Nanobody variants against an HPr-rel-A system PqqD family protein

The target is an HPr-rel-A system PqqD family protein from Bacteroidota.

Target sequence: MTRIKKNIAISDSGFVFDPGTGDSYSLNPTGLEIVQLIKSGKDFQQVLAEMSIKYEVDPESFERYYYDFTTTLKQLRLTESDGED

Starting nanobody, numbered sequentially along the chain: DVQLVESGGGLVQPGGSLRLSCAASGFTLDSYTMSWFRQAPGKEREFIGAILHRGSLTYYAVSEKGRFTISRDNSKNTLYLQMNSLRPEDTAVYYCAATLPGLDERNEGYILYWGQGTLVTVSS

Structure prediction before any mutation:
């Protein structure tokens, strides 16, 4: 389960700031919605369900998008490690 | 090696249509947000629109007013830009670009791969 680092600041406009690294990023609207859901403790199935209310979503395509995006978050060091760092 | 190659540019009369192609090699298009940009002579490169991974969502800069359509064919690993009702102000070099999913694709700083560009000239 992907977890966002607790210190990450996220604005409603999609601006993301990591005070630990000093890095900042801009998310597109879909990225922002997904990050906000993940930060609230939602897993993939819950994220899919919520996105499907707002958008016409193909579940298989969305699953691939979701994992590509969470891989991006990990590459940007915005996620907590699965155990030891 | 990763490469994006645009094609389909050329000379077209006002009111005409063109379809641009962007063929990807070295990576799978549908793992990225794919976008189109253009750069008119003497101007900064500007965002046209994007298609999110798997083709589920597209969006466009407001200036397009529904004249342009982005699509892709995953079996050919190719991105398309259909341009209709072309005007002289659409004259530009057109670029395709790939961005990691979820990042703001309008920010050129997040673009991992750029195409080389294809020239579109709209004139009488």
């Amino acid at each position: 389960m992907t977890r966002i680092k607790k210190n990450i600041a996220i604005s409603d406009s999609g601006f993301v700031f990591d005070p630990g690294t000093g890095d900042s990023y801009s998310l597109n609207p879909t990225g922002l919605e997904i990050v906000q859901l993940i930060k609230s403790g939602k897993d993939f199935q819950q994220v899919l369900a919520e996105m499907s209310i707002k958008y016409e979503v193909d579940p298989e395509s969305f699953e691939r998008y979701y994992y590509d995006f969470t891989t991006t978050l990990k590459q940007l060091r915005l996620t907590e490690s699965d155990g030891e760092d | 090696d990763v490469q994006l190659v645009e094609s389909g540019g050329g000379l077209v009369q006002p009111g005409g249509s063109l379809r641009l192609s962007c063929a990807a090699s070295g990576f799978t298009l549908d793992s990225y947000t794919m976008s189109w940009f253009r750069q008119a002579p003497g101007k900064e490169r500007e965002f046209i629109g994007a298609i999110l991974h798997r083709g589920s969502l597209t969006y466009y800069a407001v200036s397009e007013k529904g004249r342009f359509t982005i699509s892709r064919d995953n079996s050919k690993n190719t991105l398309y830009l259909q341009m209709n009702s072309l005007r002289p102000e659409d004259t530009a070099v057109y670029y395709c670009a790939a961005t990691l999913p979820g990042l703001d694709e309008r920010n050129e700083g997040y673009i991992l791969y750029w195409g080389q560009g294809t020239l579109v000239t709209v004139s009488s």

Every structure and binding outcome here is predicted from a modelled interface, not measured.

The first step is p.Pro101Ile in the binder's CDR3, and predicted binding is weaker than for the starting design. The proline rests against target Tyr65, Asp68 and Phe69, while the isoleucine variant cannot be placed reliably. The proline ring may both fit this helical surface and hold the loop in shape. The starting design remains the incumbent, the best design so far.

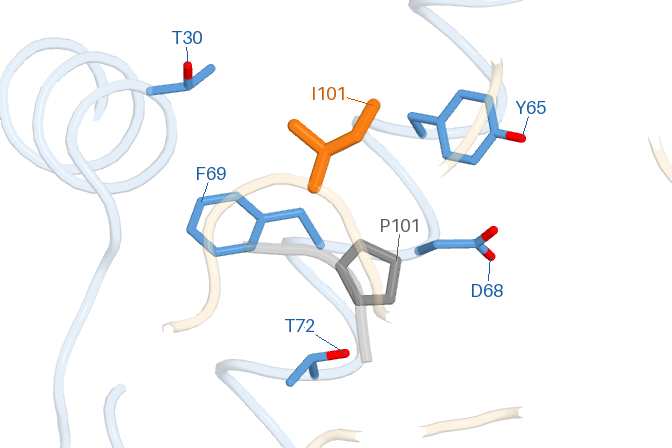
Binder p.Pro101Ile near target Tyr65, Asp68 and Phe69, with the old side chain gray, the new one orange and target residues blue. Each close-up shows one of several predicted models, with close polar atoms joined by dashes; a bond that most other predictions lack is treated as absent in the text.

Next, p.Asp104Leu comes out behind in the prediction. Binder Asp104 lies against target Ser26, and their backbones share a hydrogen bond. Leucine could in principle keep that bond, but its pose is uncertain, so the contacts do not settle the cause.

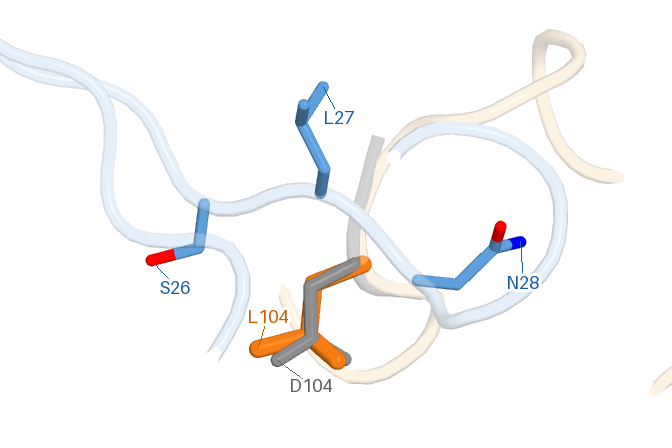
Binder p.Asp104Leu beside target Ser26, Leu27 and Asn28.

At the same position, p.Asp104Tyr is predicted to be harmful. No dependable pose shows whether the pairing with target Ser26 survives. Both replacements are larger and uncharged, which suggests that a short, polar side chain suits this strand edge. Binder Asp104 stays.

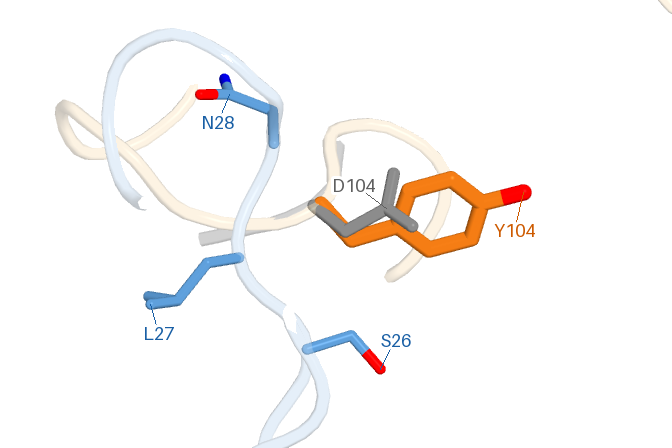
Binder p.Asp104Tyr with target Ser26, Leu27 and Asn28.

With p.His53Ser in CDR2, predicted affinity increases. The histidine hydrogen-bonds to the backbone of target Ser61 and leans on Arg64 and Tyr65, whereas serine only grazes target Tyr65 and Asp68. Binder Arg54 gains a salt bridge to target Asp68 and trades its packing on Ser61 for a backbone hydrogen bond. Binder Pro101 loses contact with target Phe69, and binder Gly102 loses a bond to target Tyr65. The smaller residue may let CDR2 settle more comfortably against the helix, and this variant becomes the incumbent.

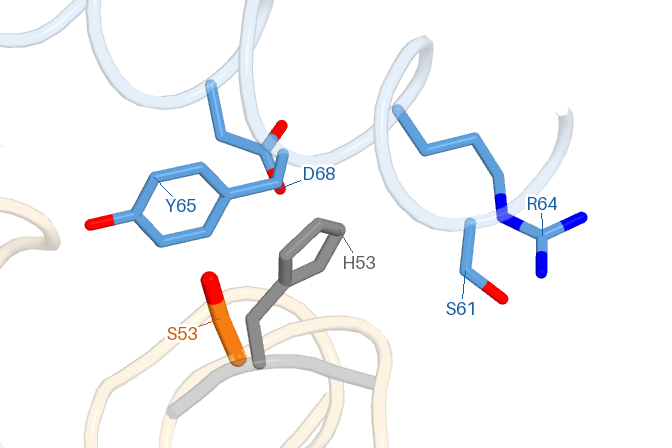
Binder p.His53Ser among target Ser61, Arg64, Tyr65 and Asp68.

The next step combines p.Arg54Phe in CDR2 with p.Gly102Tyr in CDR3, and predicted binding is much weaker. Phenylalanine cannot form the arginine's salt bridge to target Asp68, and tyrosine adds bulk where the glycine pairs with the backbone of target Asn28. The variant has no trustworthy pose, and the effects of the two edits cannot be separated. Neither is kept.

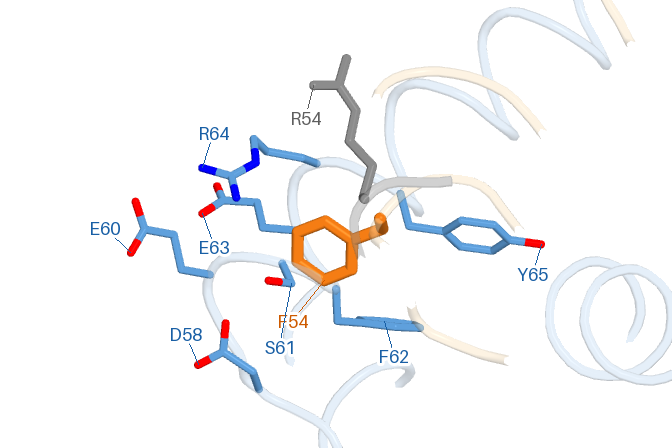
Binder p.Arg54Phe, laid onto the earlier design's pose, near target Ser61, Arg64 and Tyr65.

On its own, p.Gly102Leu falls far behind the incumbent in the prediction. The glycine's backbone bond to target Asn28 implies a close approach, possibly with no room for a side chain. This remains an inference, as the leucine variant's placement is unresolved.

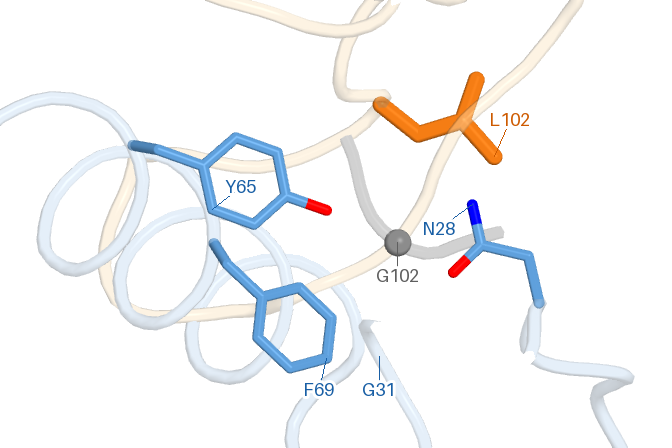
Binder p.Gly102Leu, overlaid on the earlier pose, with target Asn28, Gly31, Tyr65 and Phe69.

Together, p.Arg54Gly in CDR2 and p.Tyr110Phe in CDR3 are predicted to be helpful. Binder Arg54 bridges to target Asp68 but also sits close to the like charge of target Arg64; glycine only brushes both. In the new model, binder Asp30 forms a salt bridge with target Arg64, and binder Ser53 packs against and hydrogen-bonds to target Asp68. Binder Phe110 gives up the tyrosine's bond to the backbone of target Ser26 and lies on Tyr25 and Ser26. Relief of charge repulsion is plausible, though this step isolates neither edit. Both are carried forward.

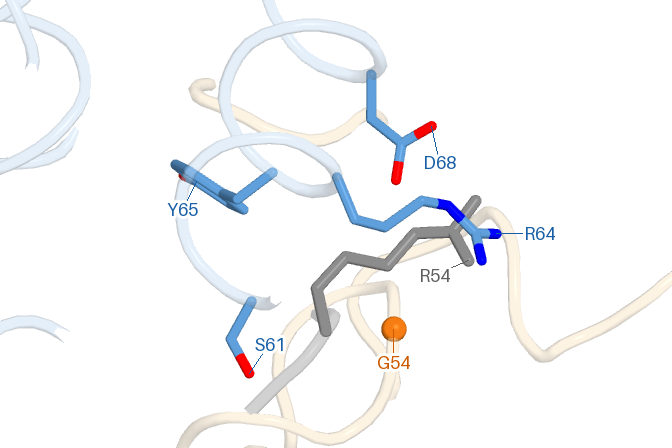
Binder p.Arg54Gly facing target Ser61, Arg64, Tyr65 and Asp68.

The reversal p.Gly54Arg follows, and predicted affinity decreases. Arginine regains the salt bridge with target Asp68, but it again approaches target Arg64, and binder Ser53 loses its packing on Asp68. Because binder Phe110 is unchanged, this comparison favors Gly54 in its own right, and it stays. The salt bridge apparently does not repay the repulsion or crowding that comes with it.

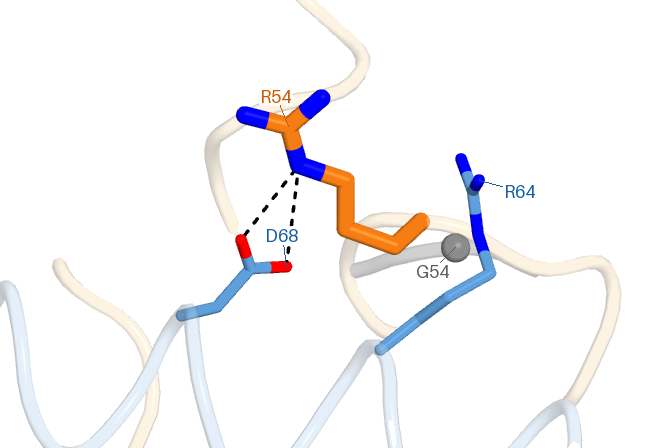
Binder p.Gly54Arg with target Arg64 and Asp68.

Back in CDR3, p.Gly102Lys is predicted to be very harmful. In the incumbent, the glycine backbone bonds to both target Asn28 and Tyr65. The lysine variant yields no reliable pose, and a flexible, charged side chain seems no easier to accommodate than leucine.

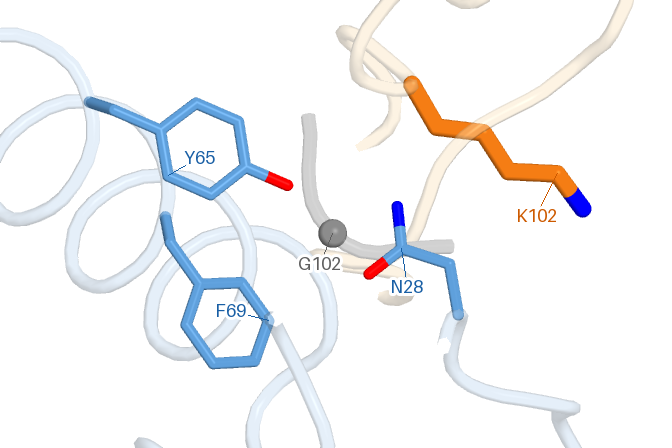
Binder p.Gly102Lys, placed on the earlier pose, near target Asn28, Tyr65 and Phe69.

In CDR1, p.Ser31Met gives weaker predicted binding. The serine makes only glancing contact with target Arg64, and methionine makes similarly little with target Asp68. These contacts do not explain the loss, and the serine is retained.

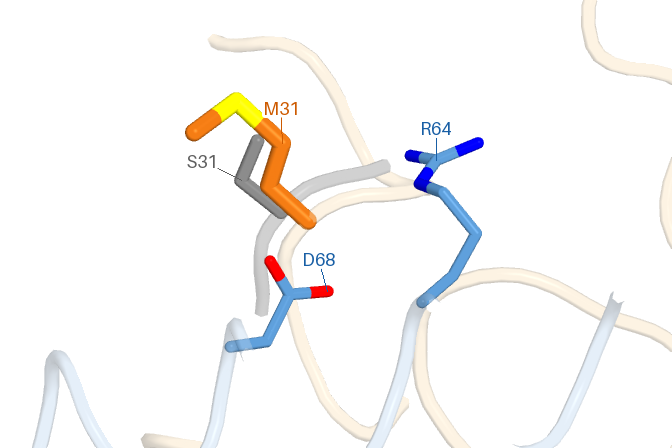
Binder p.Ser31Met beside target Arg64 and Asp68.

With p.Gly102Thr, predicted affinity drops sharply. The model cannot position this variant with confidence, leaving the fate of the bonds to target Asn28 and Tyr65 unknown. Threonine is fairly small, so the site may be very tight, or the loop may need backbone angles that glycine adopts most easily.

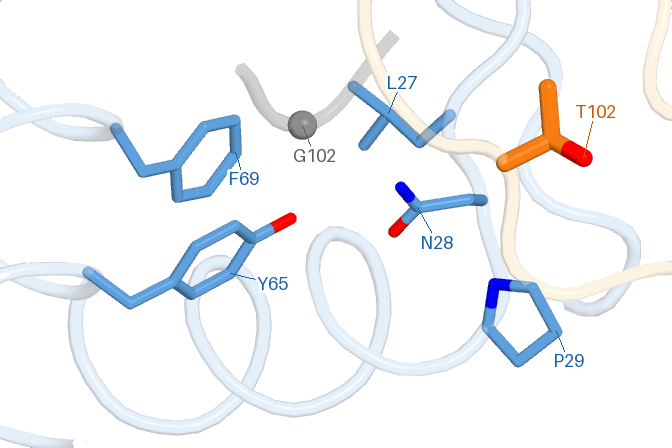
Binder p.Gly102Thr, superposed on the earlier pose, with target Asn28, Pro29, Tyr65 and Phe69.

The CDR2 edit p.Ser56Val comes out ahead in the prediction. Serine touches only target Ser61, while valine keeps that contact and also reaches target Phe62 and Tyr65. Its branched, nonpolar side chain probably covers these aromatic rings better than a hydroxyl can. This variant is the new incumbent.

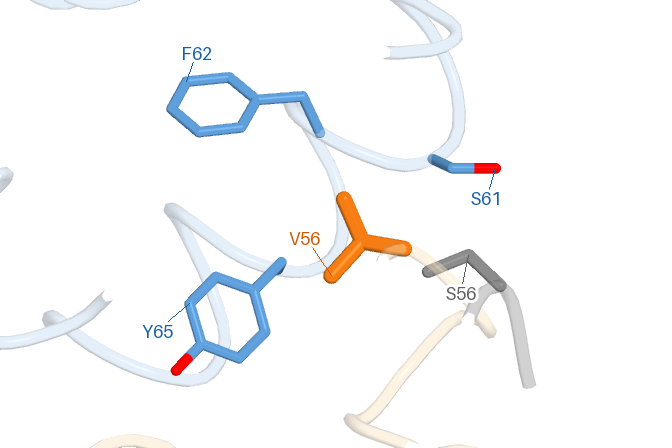
Binder p.Ser56Val against target Ser61, Phe62 and Tyr65.

Next comes p.Pro101Asn in CDR3, for which predicted binding is far weaker. Proline contacts target Asp68 and makes a backbone hydrogen bond to Thr72; asparagine instead lies against target Tyr65 and Phe69. Binder Leu52 and Gly54 gain contacts with target Thr30 and Ser61, respectively, but binder Ser31 loses its bond to target Arg64 and binder Ser53 its hold on target Asp68. Removing the rigid ring appears to shift the interface well beyond CDR3.

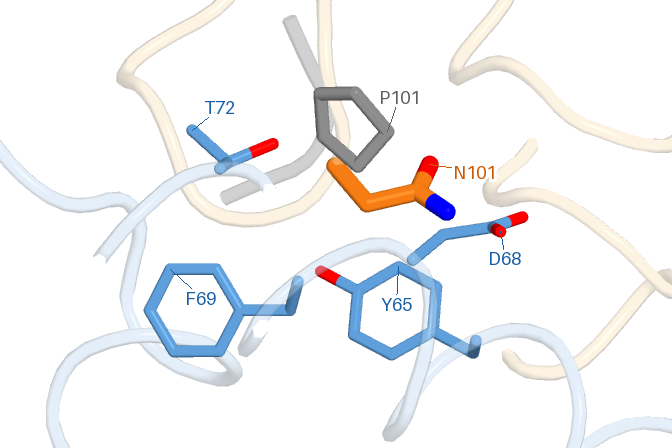
Binder p.Pro101Asn among target Tyr65, Asp68, Phe69 and Thr72.

In CDR2, p.Leu52Thr is predicted to be strongly harmful. Both residues touch target Tyr65, but binder Val56 loses target Phe62, while binder Leu103 gains a backbone bond to target Asn28. The shorter, more polar threonine may support the aromatic patch less well, although these modest changes hardly account for so large a loss.

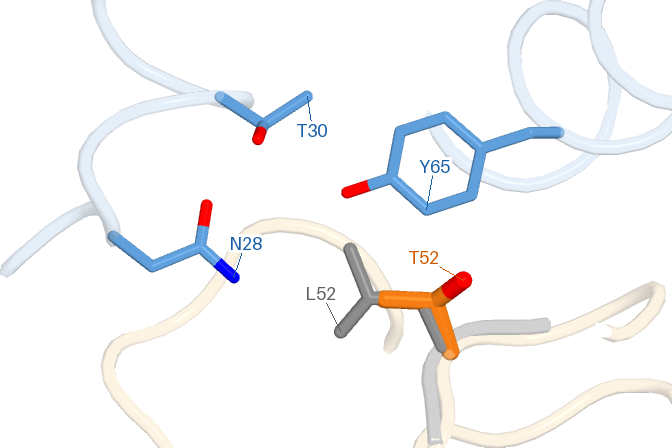
Binder p.Leu52Thr near target Asn28, Thr30 and Tyr65.

The edit p.Gly102His comes out far behind in the prediction. Where glycine bonds to target Asn28 and Tyr65, histidine leaves no convincing pose. The result fits the idea that this position lacks room for a side chain, whatever its chemistry.

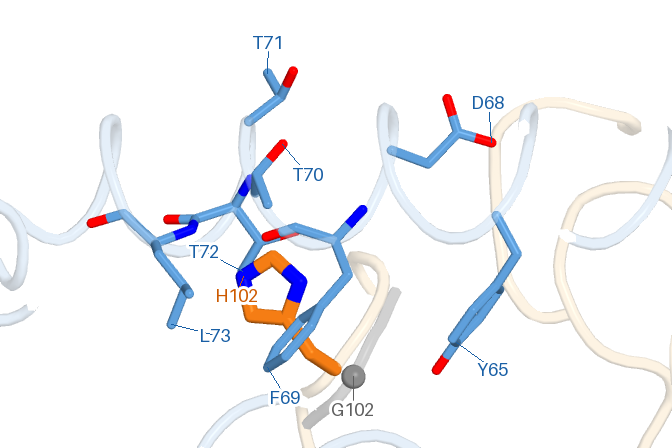
Binder p.Gly102His, laid onto the earlier pose, with target Tyr65, Asp68, Phe69 and Thr72.

With p.Ser53Phe in CDR2, predicted affinity decreases greatly. The serine's bond and packing with target Asp68 give way to contacts with target Thr30, Met51, Tyr55, Val57, Phe62 and Tyr65. Binder Pro101 and Leu103 also gain contacts, but binder Val56 loses target Ser61, Phe62 and Tyr65. The ring seems to force a different seating of the binder, so a well-surrounded side chain need not mean a better interface. Serine, also preferred over histidine here, stays.

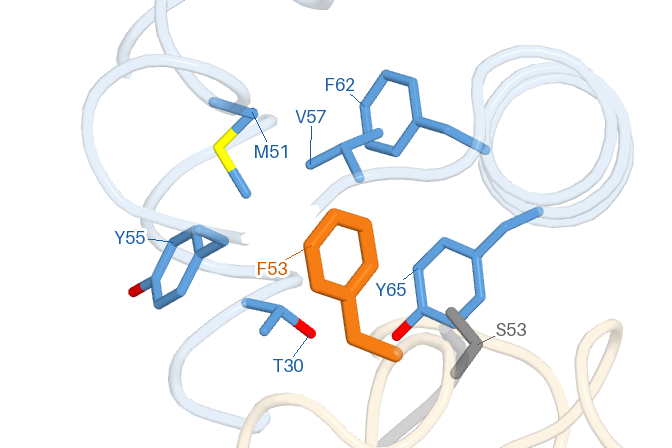
Binder p.Ser53Phe, with the old binder laid onto the new pose, among target Thr30, Met51, Tyr55, Val57, Phe62 and Tyr65.

The best design overall carries p.His53Ser, p.Arg54Gly, p.Ser56Val and p.Tyr110Phe. Its predicted binding is much stronger than that of the starting design, and its interface is modelled with confidence.

Final sequence: DVQLVESGGGLVQPGGSLRLSCAASGFTLDSYTMSWFRQAPGKEREFIGAILSGGVLTYYAVSEKGRFTISRDNSKNTLYLQMNSLRPEDTAVYYCAATLPGLDERNEGFILYWGQGTLVTVSS

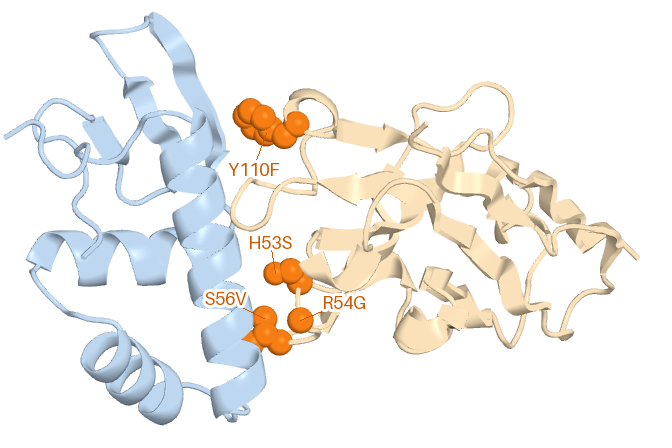
The whole final complex, with the target pale blue, the binder pale orange and side chains that differ from the start as orange spheres.

Against this target, the predictions favor a CDR3 that binds closely through its backbone. Binder Pro101 meets target Asp68 and Thr72, Gly102 bonds to target Asn28 and Tyr65, and Asp104 pairs with target Ser26. Around them, binder Leu100 and Leu103 cover target Thr72 and Leu76, and binder Glu105 bonds to target Asn28, though these three are never varied. An aromatic ring at binder position 110 lies on target Tyr25 and Ser26, with no separate evidence for phenylalanine over tyrosine.

Along the target helix, the predictions favor nonpolar binder Leu52 and Val56 on target Tyr65, with the valine also reaching Phe62. They prefer small residues between them: Ser53, which bonds to target Asp68, and Gly54, which leaves target Arg64 to binder Asp30 and Ser31. On the binder, they argue against a side chain at 102, replacing the proline at 101, large uncharged residues at 104 or 31, threonine at 52, a ring at 53, and arginine at 54 beside target Arg64.